# A nanobody against a PqqD family protein from Micromonospora

The starting design is a nanobody that meets its target, a PqqD family protein from Micromonospora, through all three CDR loops and part of its framework. All structures and binding effects described here are computational predictions, with no experimental measurement behind them.

Target sequence: MTRRVDVTSAVPSVRLDARLRRVGGELIVAGPDHEKAHGREPLTLSYTAEVIFRGIDGSRSLDRISDLVAADFEIPAEEIVDDVVELIDELVHAGVVEYLS

Starting nanobody: QVQLVETGGGLVQTGGSLRLSCKASGRTSSINQIGWFRQAPGKERDFVAKIYWRSGSTTYADSVKGRFTISRDNASNMVYLLMNNLKPEDTAVYYCAALAYELDEYGIPEKTQYWGQGTQVTVSS

Co-folded model of the target and the binder:
Amino acid sequence: MTRRVDVTSAVPSVRLDARLRRVGGELIVAGPDHEKAHGREPLTLSYTAEVIFRGIDGSRSLDRISDLVAADFEIPAEEIVDDVVELIDELVHAGVVEYLS
Amino acid sequence: QVQLVETGGGLVQTGGSLRLSCKASGRTSSINQIGWFRQAPGKERDFVAKIYWRSGSTTYADSVKGRFTISRDNASNMVYLLMNNLKPEDTAVYYCAALAYELDEYGIPEKTQYWGQGTQVTVSS
Repeated sequence: MTRRVDVTSAVPSVRLDARLRRVGGELIVAGPDHEKAHGREPLTLSYTAEVIFRGIDGSRSLDRISDLVAADFEIPAEEIVDDVVELIDELVHAGVVEYLS
Repeated sequence: QVQLVETGGGLVQTGGSLRLSCKASGRTSSINQIGWFRQAPGKERDFVAKIYWRSGSTTYADSVKGRFTISRDNASNMVYLLMNNLKPEDTAVYYCAALAYELDEYGIPEKTQYWGQGTQVTVSS
């Protein structure tokens, strides 16, 4: 099943006010501690999630990030694109990431 | 590494204006975003404003929209926060912060946050 192009052409960026912390080799990310803000609970990123997160540079689309991650794991992009979209949507919801366009 | 130094804090009357400056030095080409946070006594550090380094796109906290303006000078690596119509509630230590995309010692991409030491802004009634 093919993803719609408009979902995967979006460009994510890590928010300046995101809280990023490495504990025991694991990357833990959280949005700001504002009232009414969702995403107060920290997310501990799995190895795969961290590889996806490293692909976020404020210039790459979700498609481009998926291609880079797929190449890194030596798998077809269609096997990772759903994971990329899902993680980045979760990070946006948590206040860690925002879309630029 | 990136270093951030704030200047321009001080005492000002309600309704007054003040301009804060943040000088970024070091590997400034790695900066993605730079902006301002503030922390009042006994409170958490709150977002104020930010600017995306390359695009110039800006974002403001609701409490400061229409009163504060963030800007940058590309040539000098200076970021400014012009604060107009100041209120006692704006009293806080103001911090410059940056998010940079860097490589660790193994060549792996990392996102690094840098903070200045802060400058006090006091708004008298």

Residues are numbered sequentially along each chain, not by an antibody scheme. In the starting model, the target's loop residue L16 lies among the binder's Q33 (CDR1), F37 (framework) and K50 (CDR2). The binder's K50 also forms a salt bridge with target E98, and its Y52 rests against target L100. From CDR3, L99 meets target V14, Y101 meets target D57, and K111 lies along target V14 and F53. The binder's E110 pairs with target R22 but sits near the like-charged target E50, while its Q113 hydrogen-bonds to the target backbone at L16 and A18.

Each mutant is made from, and compared with, the best design up to that point, called the parent. All edits are to the binder.

1. With G35->D applied, predicted binding is sharply reduced. The parent's glycine, in CDR1, only grazes target L16, and the mutant yields no reliable pose whose contacts could be read. A plausible inference is that aspartate brings bulk and a negative charge next to a leucine, where there is little room and nothing to pair with. Glycine stays.

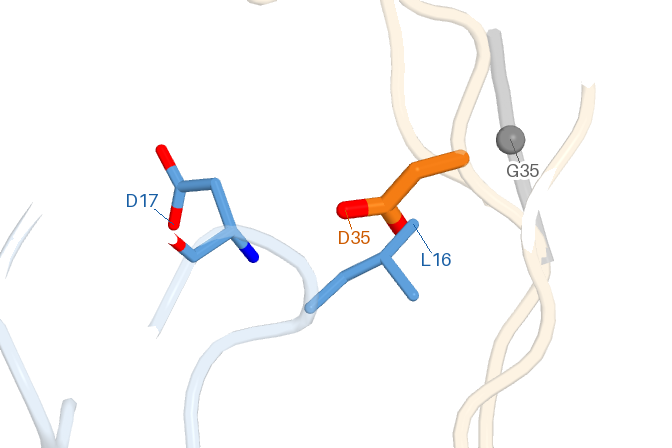
G35->D near target L16 and D17, with the mutant laid onto the parent's pose, the old side chain gray, the new one orange and target residues blue. Only one of the repeated predictions is pictured each time, with dashes for its possible hydrogen bonds; the text follows the consensus of the predictions, so the two can differ.

2. Consider Q33->S, which is predicted to hurt binding badly. The glutamine in CDR1 lies against target L16, whereas the serine mutant cannot be placed on the target with confidence. Serine is polar too, but much shorter, so the position probably depends on the reach of glutamine. The parent is retained.

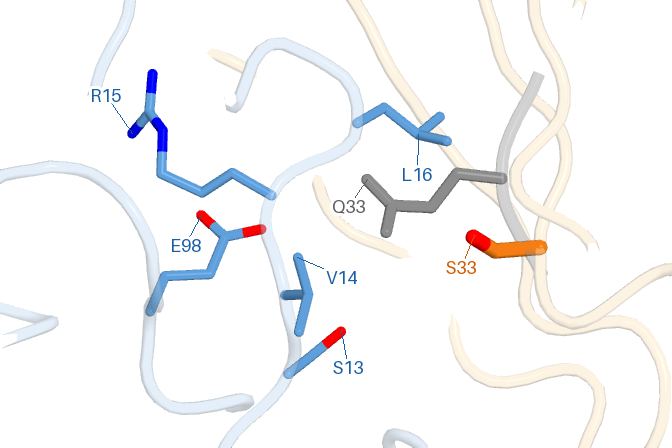
Q33->S, shown with target S13, V14, R15, L16 and E98.

3. Taken on its own, Y52->F appears to favor binding in the prediction. This CDR2 ring keeps its contact with target L100 and now also meets target S13. Elsewhere, the binder's N32 and K111 gain hydrogen bonds to the target backbone at D57 and R54, respectively. The tyrosine hydroxyl had no hydrogen-bond partner on the target, and a wholly nonpolar ring may settle more easily beside a leucine. F52 is carried forward.

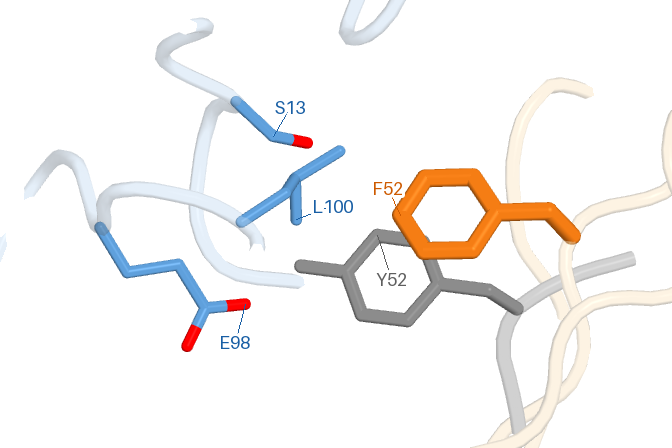
Y52->F, shown with target S13, E98 and L100.

4. Under K111->I, the interface is expected to become stronger. The lysine in CDR3 lies against target V14 and F53 and hydrogen-bonds to the target backbone at F53, R54 and I56. Isoleucine gives up those bonds and the V14 contact, keeps F53 and reaches target L20. The binder's L99 gains contact with target L16 and its Y101 with target I56, although its I108 leaves target R54. The site is largely hydrophobic, and burying a charge there may cost more than the hydrogen bonds repay. I111 joins the parent.

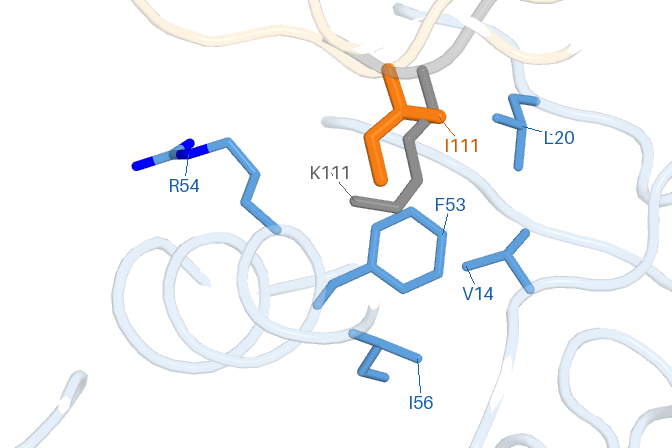
K111->I, shown with target V14, L20, F53, R54 and I56.

5. Between P109->V and the parent, the predicted advantage goes to the mutant. Proline at this CDR3 position rests against the target's helix residue R54. Valine touches it only lightly, while the neighboring binder residue I108 regains its contact with R54. These small changes do not fully explain the gain. Valine has a backbone NH and more freedom than proline, which may let the loop lie more comfortably. V109 is kept.

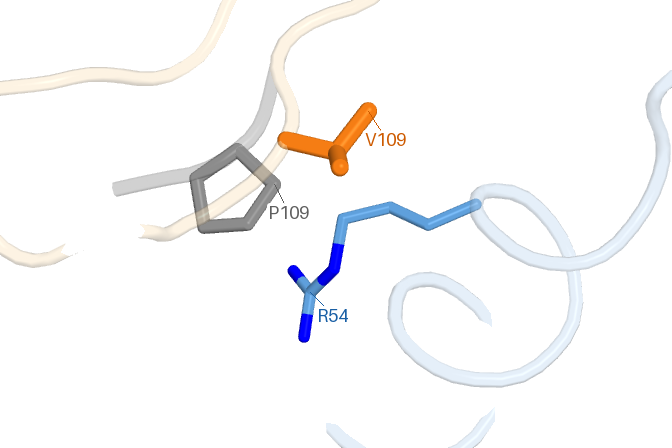
P109->V, shown with target R54.

6. With I111->Y applied, modelled binding is enhanced. Tyrosine keeps isoleucine's contacts with target L20 and F53, adds V14 and R54, and hydrogen-bonds to the target backbone at F53 and I56. It thus seems to combine what lysine and isoleucine offered separately: a polar tip and a broad hydrophobic surface, with no charge to bury.

The surrounding contacts also rearrange. The binder's Y101 trades a hydrogen bond to the backbone of target I56 for bonds to target S13 and the backbone of V14, and its Q33 bonds to the backbone of target L16. The binder's N32 loses its bond to target D57, and its A97 loses contact with target L16. This mutant becomes the parent.

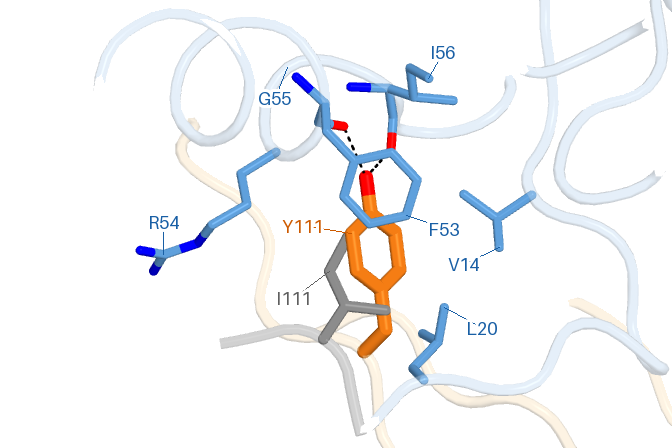
I111->Y, shown with target V14, L20, F53, R54, G55 and I56.

7. Consider next Y101->F, which is predicted to weaken binding greatly. In the parent, this CDR3 tyrosine lies against target V14 and D57 and hydrogen-bonds to target S13 and the backbone of V14. Phenylalanine cannot make those bonds and is left just brushing D57. The binder's Y111 also loses its bond to the backbone of target F53, and its I108 leaves target L68. The same chemical change is favorable at binder position 52, but here the hydroxyl has partners and probably holds the ring in place. Y101 stays.

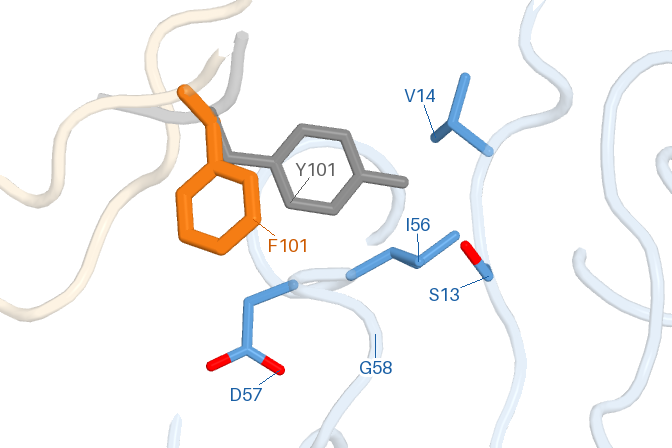
Y101->F, shown with target S13, V14, I56, D57 and G58.

8. By itself, K50->I strongly disfavors computed binding. The lysine in CDR2 touches target L16 and forms a salt bridge with target E98. Isoleucine keeps L16 and adds target D17, but the salt bridge goes, as does the contact between binder I108 and target L68. A branched, nonpolar side chain may be poorly suited to a spot bordered by acidic residues. This mutant alone cannot separate that effect from the loss of the ion pair. The edit is dropped.

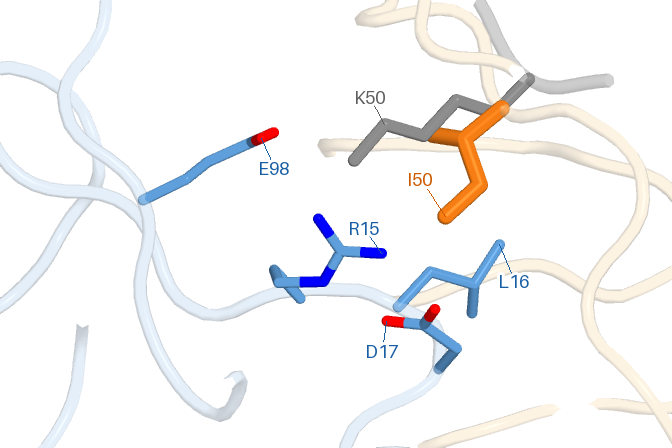
K50->I, shown with target R15, L16, D17 and E98.

9. Under A98->S, the predicted interface becomes neither appreciably stronger nor weaker. Alanine and serine at this CDR3 position each make only glancing contact with target L16. The added hydroxyl finds no partner on the target and apparently disturbs nothing. The parent keeps its alanine.

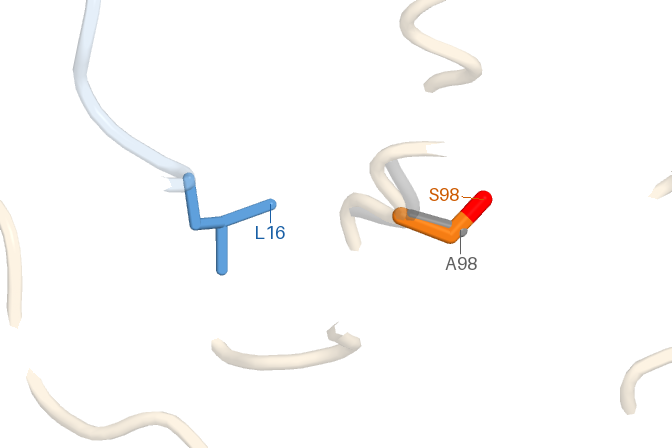
A98->S, shown with target L16.

10. Set L99->F against the parent, and the parent has a large predicted advantage. The leucine in CDR3 spans target V14 and L16. Phenylalanine keeps V14 but exchanges L16 for target L20, and the binder's Y101 loses its hydrogen bonds to target S13 and V14. A new contact between binder F52 and target S13 does not make up for this. The larger ring probably crowds a region that leucine already fills, unsettling its neighbors. L99 is retained.

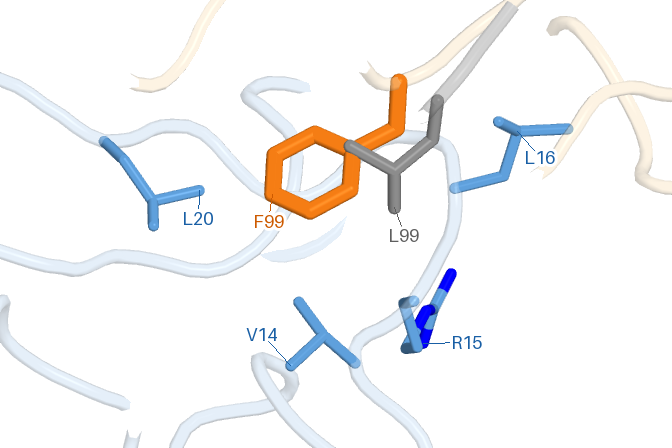
L99->F, shown with target V14, R15, L16 and L20.

11. With V109->P applied, restoring the starting residue, predicted binding falls steeply. In the present parent, which carries Y111, the valine lies against target R54 and D57, and its backbone hydrogen-bonds to both the main chain and the side chain of R54. Proline still touches R54 but makes none of these bonds, and the whole pose shifts. The binder's Q33 loses its bond to target L16, and its L99 loses contact with the same residue. New interactions of binder F52 with target G58 and binder E110 with target R22 do not compensate. As in mutant 5, proline's rigid ring and missing NH seem a poor fit for this stretch of loop. V109 stays.

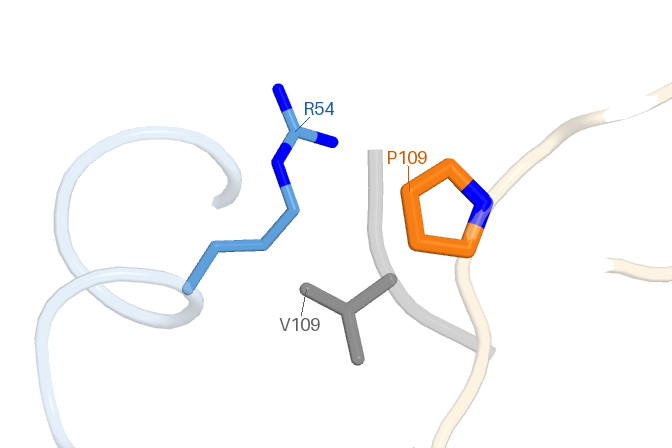
V109->P beside target R54, with the old binder laid onto the new pose.

12. Now take G107->K, which is predicted to do binding serious harm. The backbone of this CDR3 position hydrogen-bonds to target R60 in both parent and mutant, so the contacts do not explain the loss. Lysine brings a positive charge near an arginine, but the loop may also simply need glycine's small size or unusual backbone angles. The parent is unchanged.

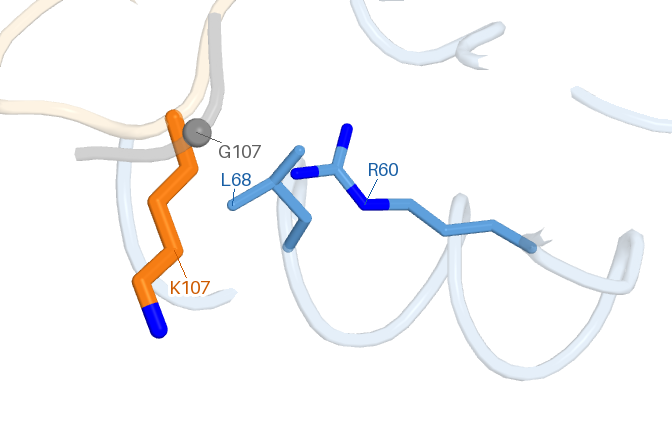
G107->K, shown with target R60 and L68.

13. Taken alone, G107->S appears highly unfavorable to modelled binding. The backbone hydrogen bond to target R60 again survives, leaving no lost contact to blame. Since a small, neutral side chain also fares poorly, charge repulsion cannot be the general explanation. A need for glycine's flexibility or lack of bulk fits both substitutions. G107 is kept.

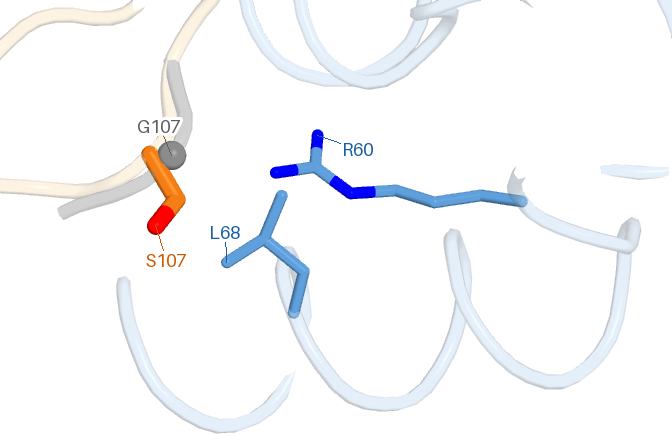
G107->S, shown with target R60 and L68.

14. Under Y111->V, the interface is expected to become much weaker. Valine touches target L20 and F53, as isoleucine did, but gives up target V14 and R54 and the hydrogen bonds to the target backbone. The bonds from binder Q33 and Y101 to the target's S13, V14 and L16 disappear too. Others return, from binder N32 to target D57, binder Y101 to target I56 and binder E110 to target R22, without rescuing the prediction. Hydrophobicity alone seems insufficient to match tyrosine's reach and hydroxyl. Y111 stays.

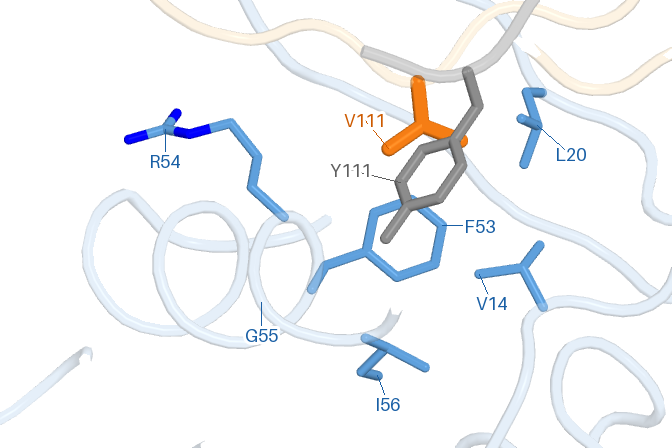
Y111->V, shown with target V14, L20, F53, R54, G55 and I56.

15. Between L103->N and the parent, predicted binding is roughly a tie. The leucine in CDR3 rests against target D57, while asparagine only skims target D57 and R60. Trading a nonpolar contact for a loose polar one matters little, which suggests a tolerant position at the rim of the interface. The leucine remains.

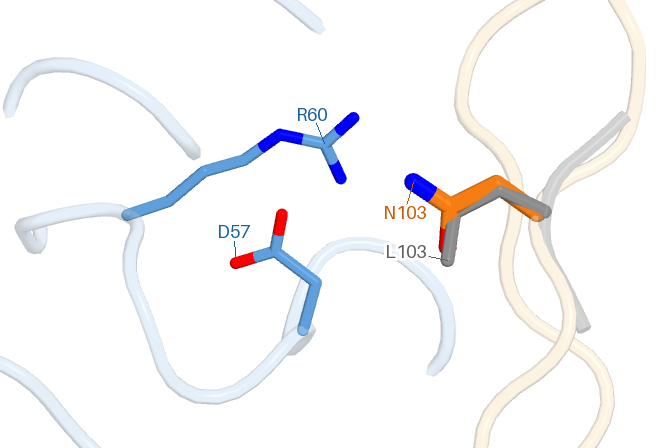
L103->N, shown with target D57 and R60.

16. With K50->D applied, predicted binding is about maintained. Aspartate still touches target L16 but has no salt bridge to target E98. The binder's N32 gains a hydrogen bond to target S13 and its F52 gains contact with that residue, while its Q33 loses the bond to the backbone of target L16. Since reversing the charge is tolerated, the salt bridge looks dispensable, although the new contacts may offset its loss. The penalty for isoleucine in mutant 8 more likely reflects its shape or nonpolar character. The parent keeps K50.

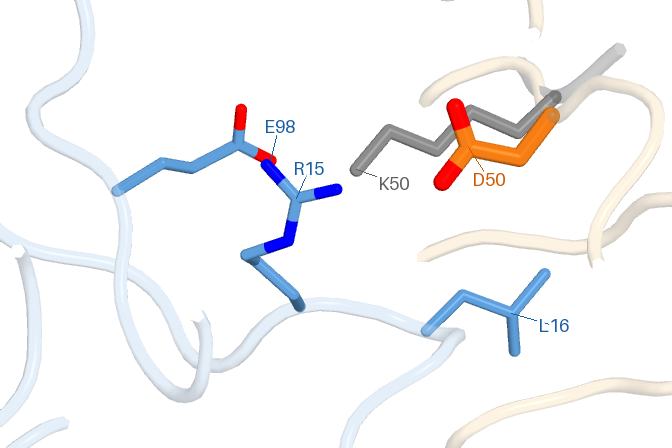
K50->D, shown with target R15, L16 and E98.

The best design overall is mutant 6, which differs from the start by Y52->F + P109->V + K111->Y. It is predicted to bind far better than the starting design, and its interface is modelled with confidence.

Final nanobody: QVQLVETGGGLVQTGGSLRLSCKASGRTSSINQIGWFRQAPGKERDFVAKIFWRSGSTTYADSVKGRFTISRDNASNMVYLLMNNLKPEDTAVYYCAALAYELDEYGIVEYTQYWGQGTQVTVSS

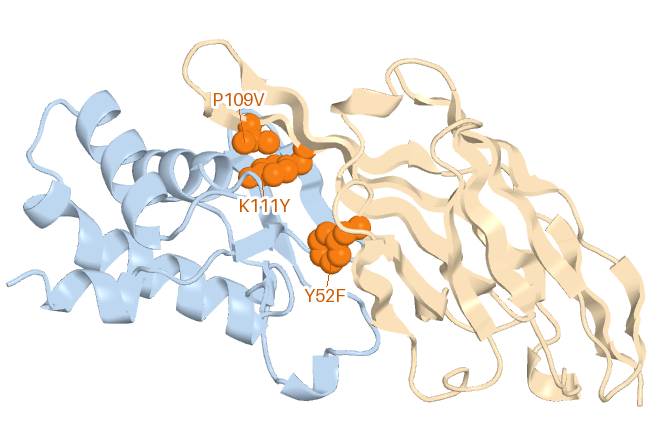
The whole final complex, with the target pale blue, the binder pale orange and the side chains that differ from the start shown as orange spheres.

The predictions favor a binder that covers the target's hydrophobic V14, L16, L20 and F53 while supplying hydrogen bonds to the nearby backbone. Tyrosine at binder position 111 does both jobs better than the other residues tried. Binder position 101 needs its tyrosine hydroxyl for target S13 and V14. Around target L16, the models prefer the binder's long, polar Q33, its compact G35 and a leucine at 99, supported by framework F37. Against target L100, they prefer phenylalanine to tyrosine at binder position 52.

Along target R54 and R60, the binder's backbone appears to matter as much as its side chains, with valine favored at 109 and glycine at 107. In the final model, binder I108 and E110 add a nonpolar contact and a salt bridge to target R54. Binder position 50 accepts either lysine or aspartate, and positions 98 and 103 tolerate the polar replacements tried.

The changes to avoid in the binder, according to the predictions, are serine at 33, aspartate at 35, isoleucine at 50, a bulkier ring at 99, loss of the hydroxyl at 101, a side chain at 107, proline at 109, and either lysine or a short aliphatic residue in place of the tyrosine at 111.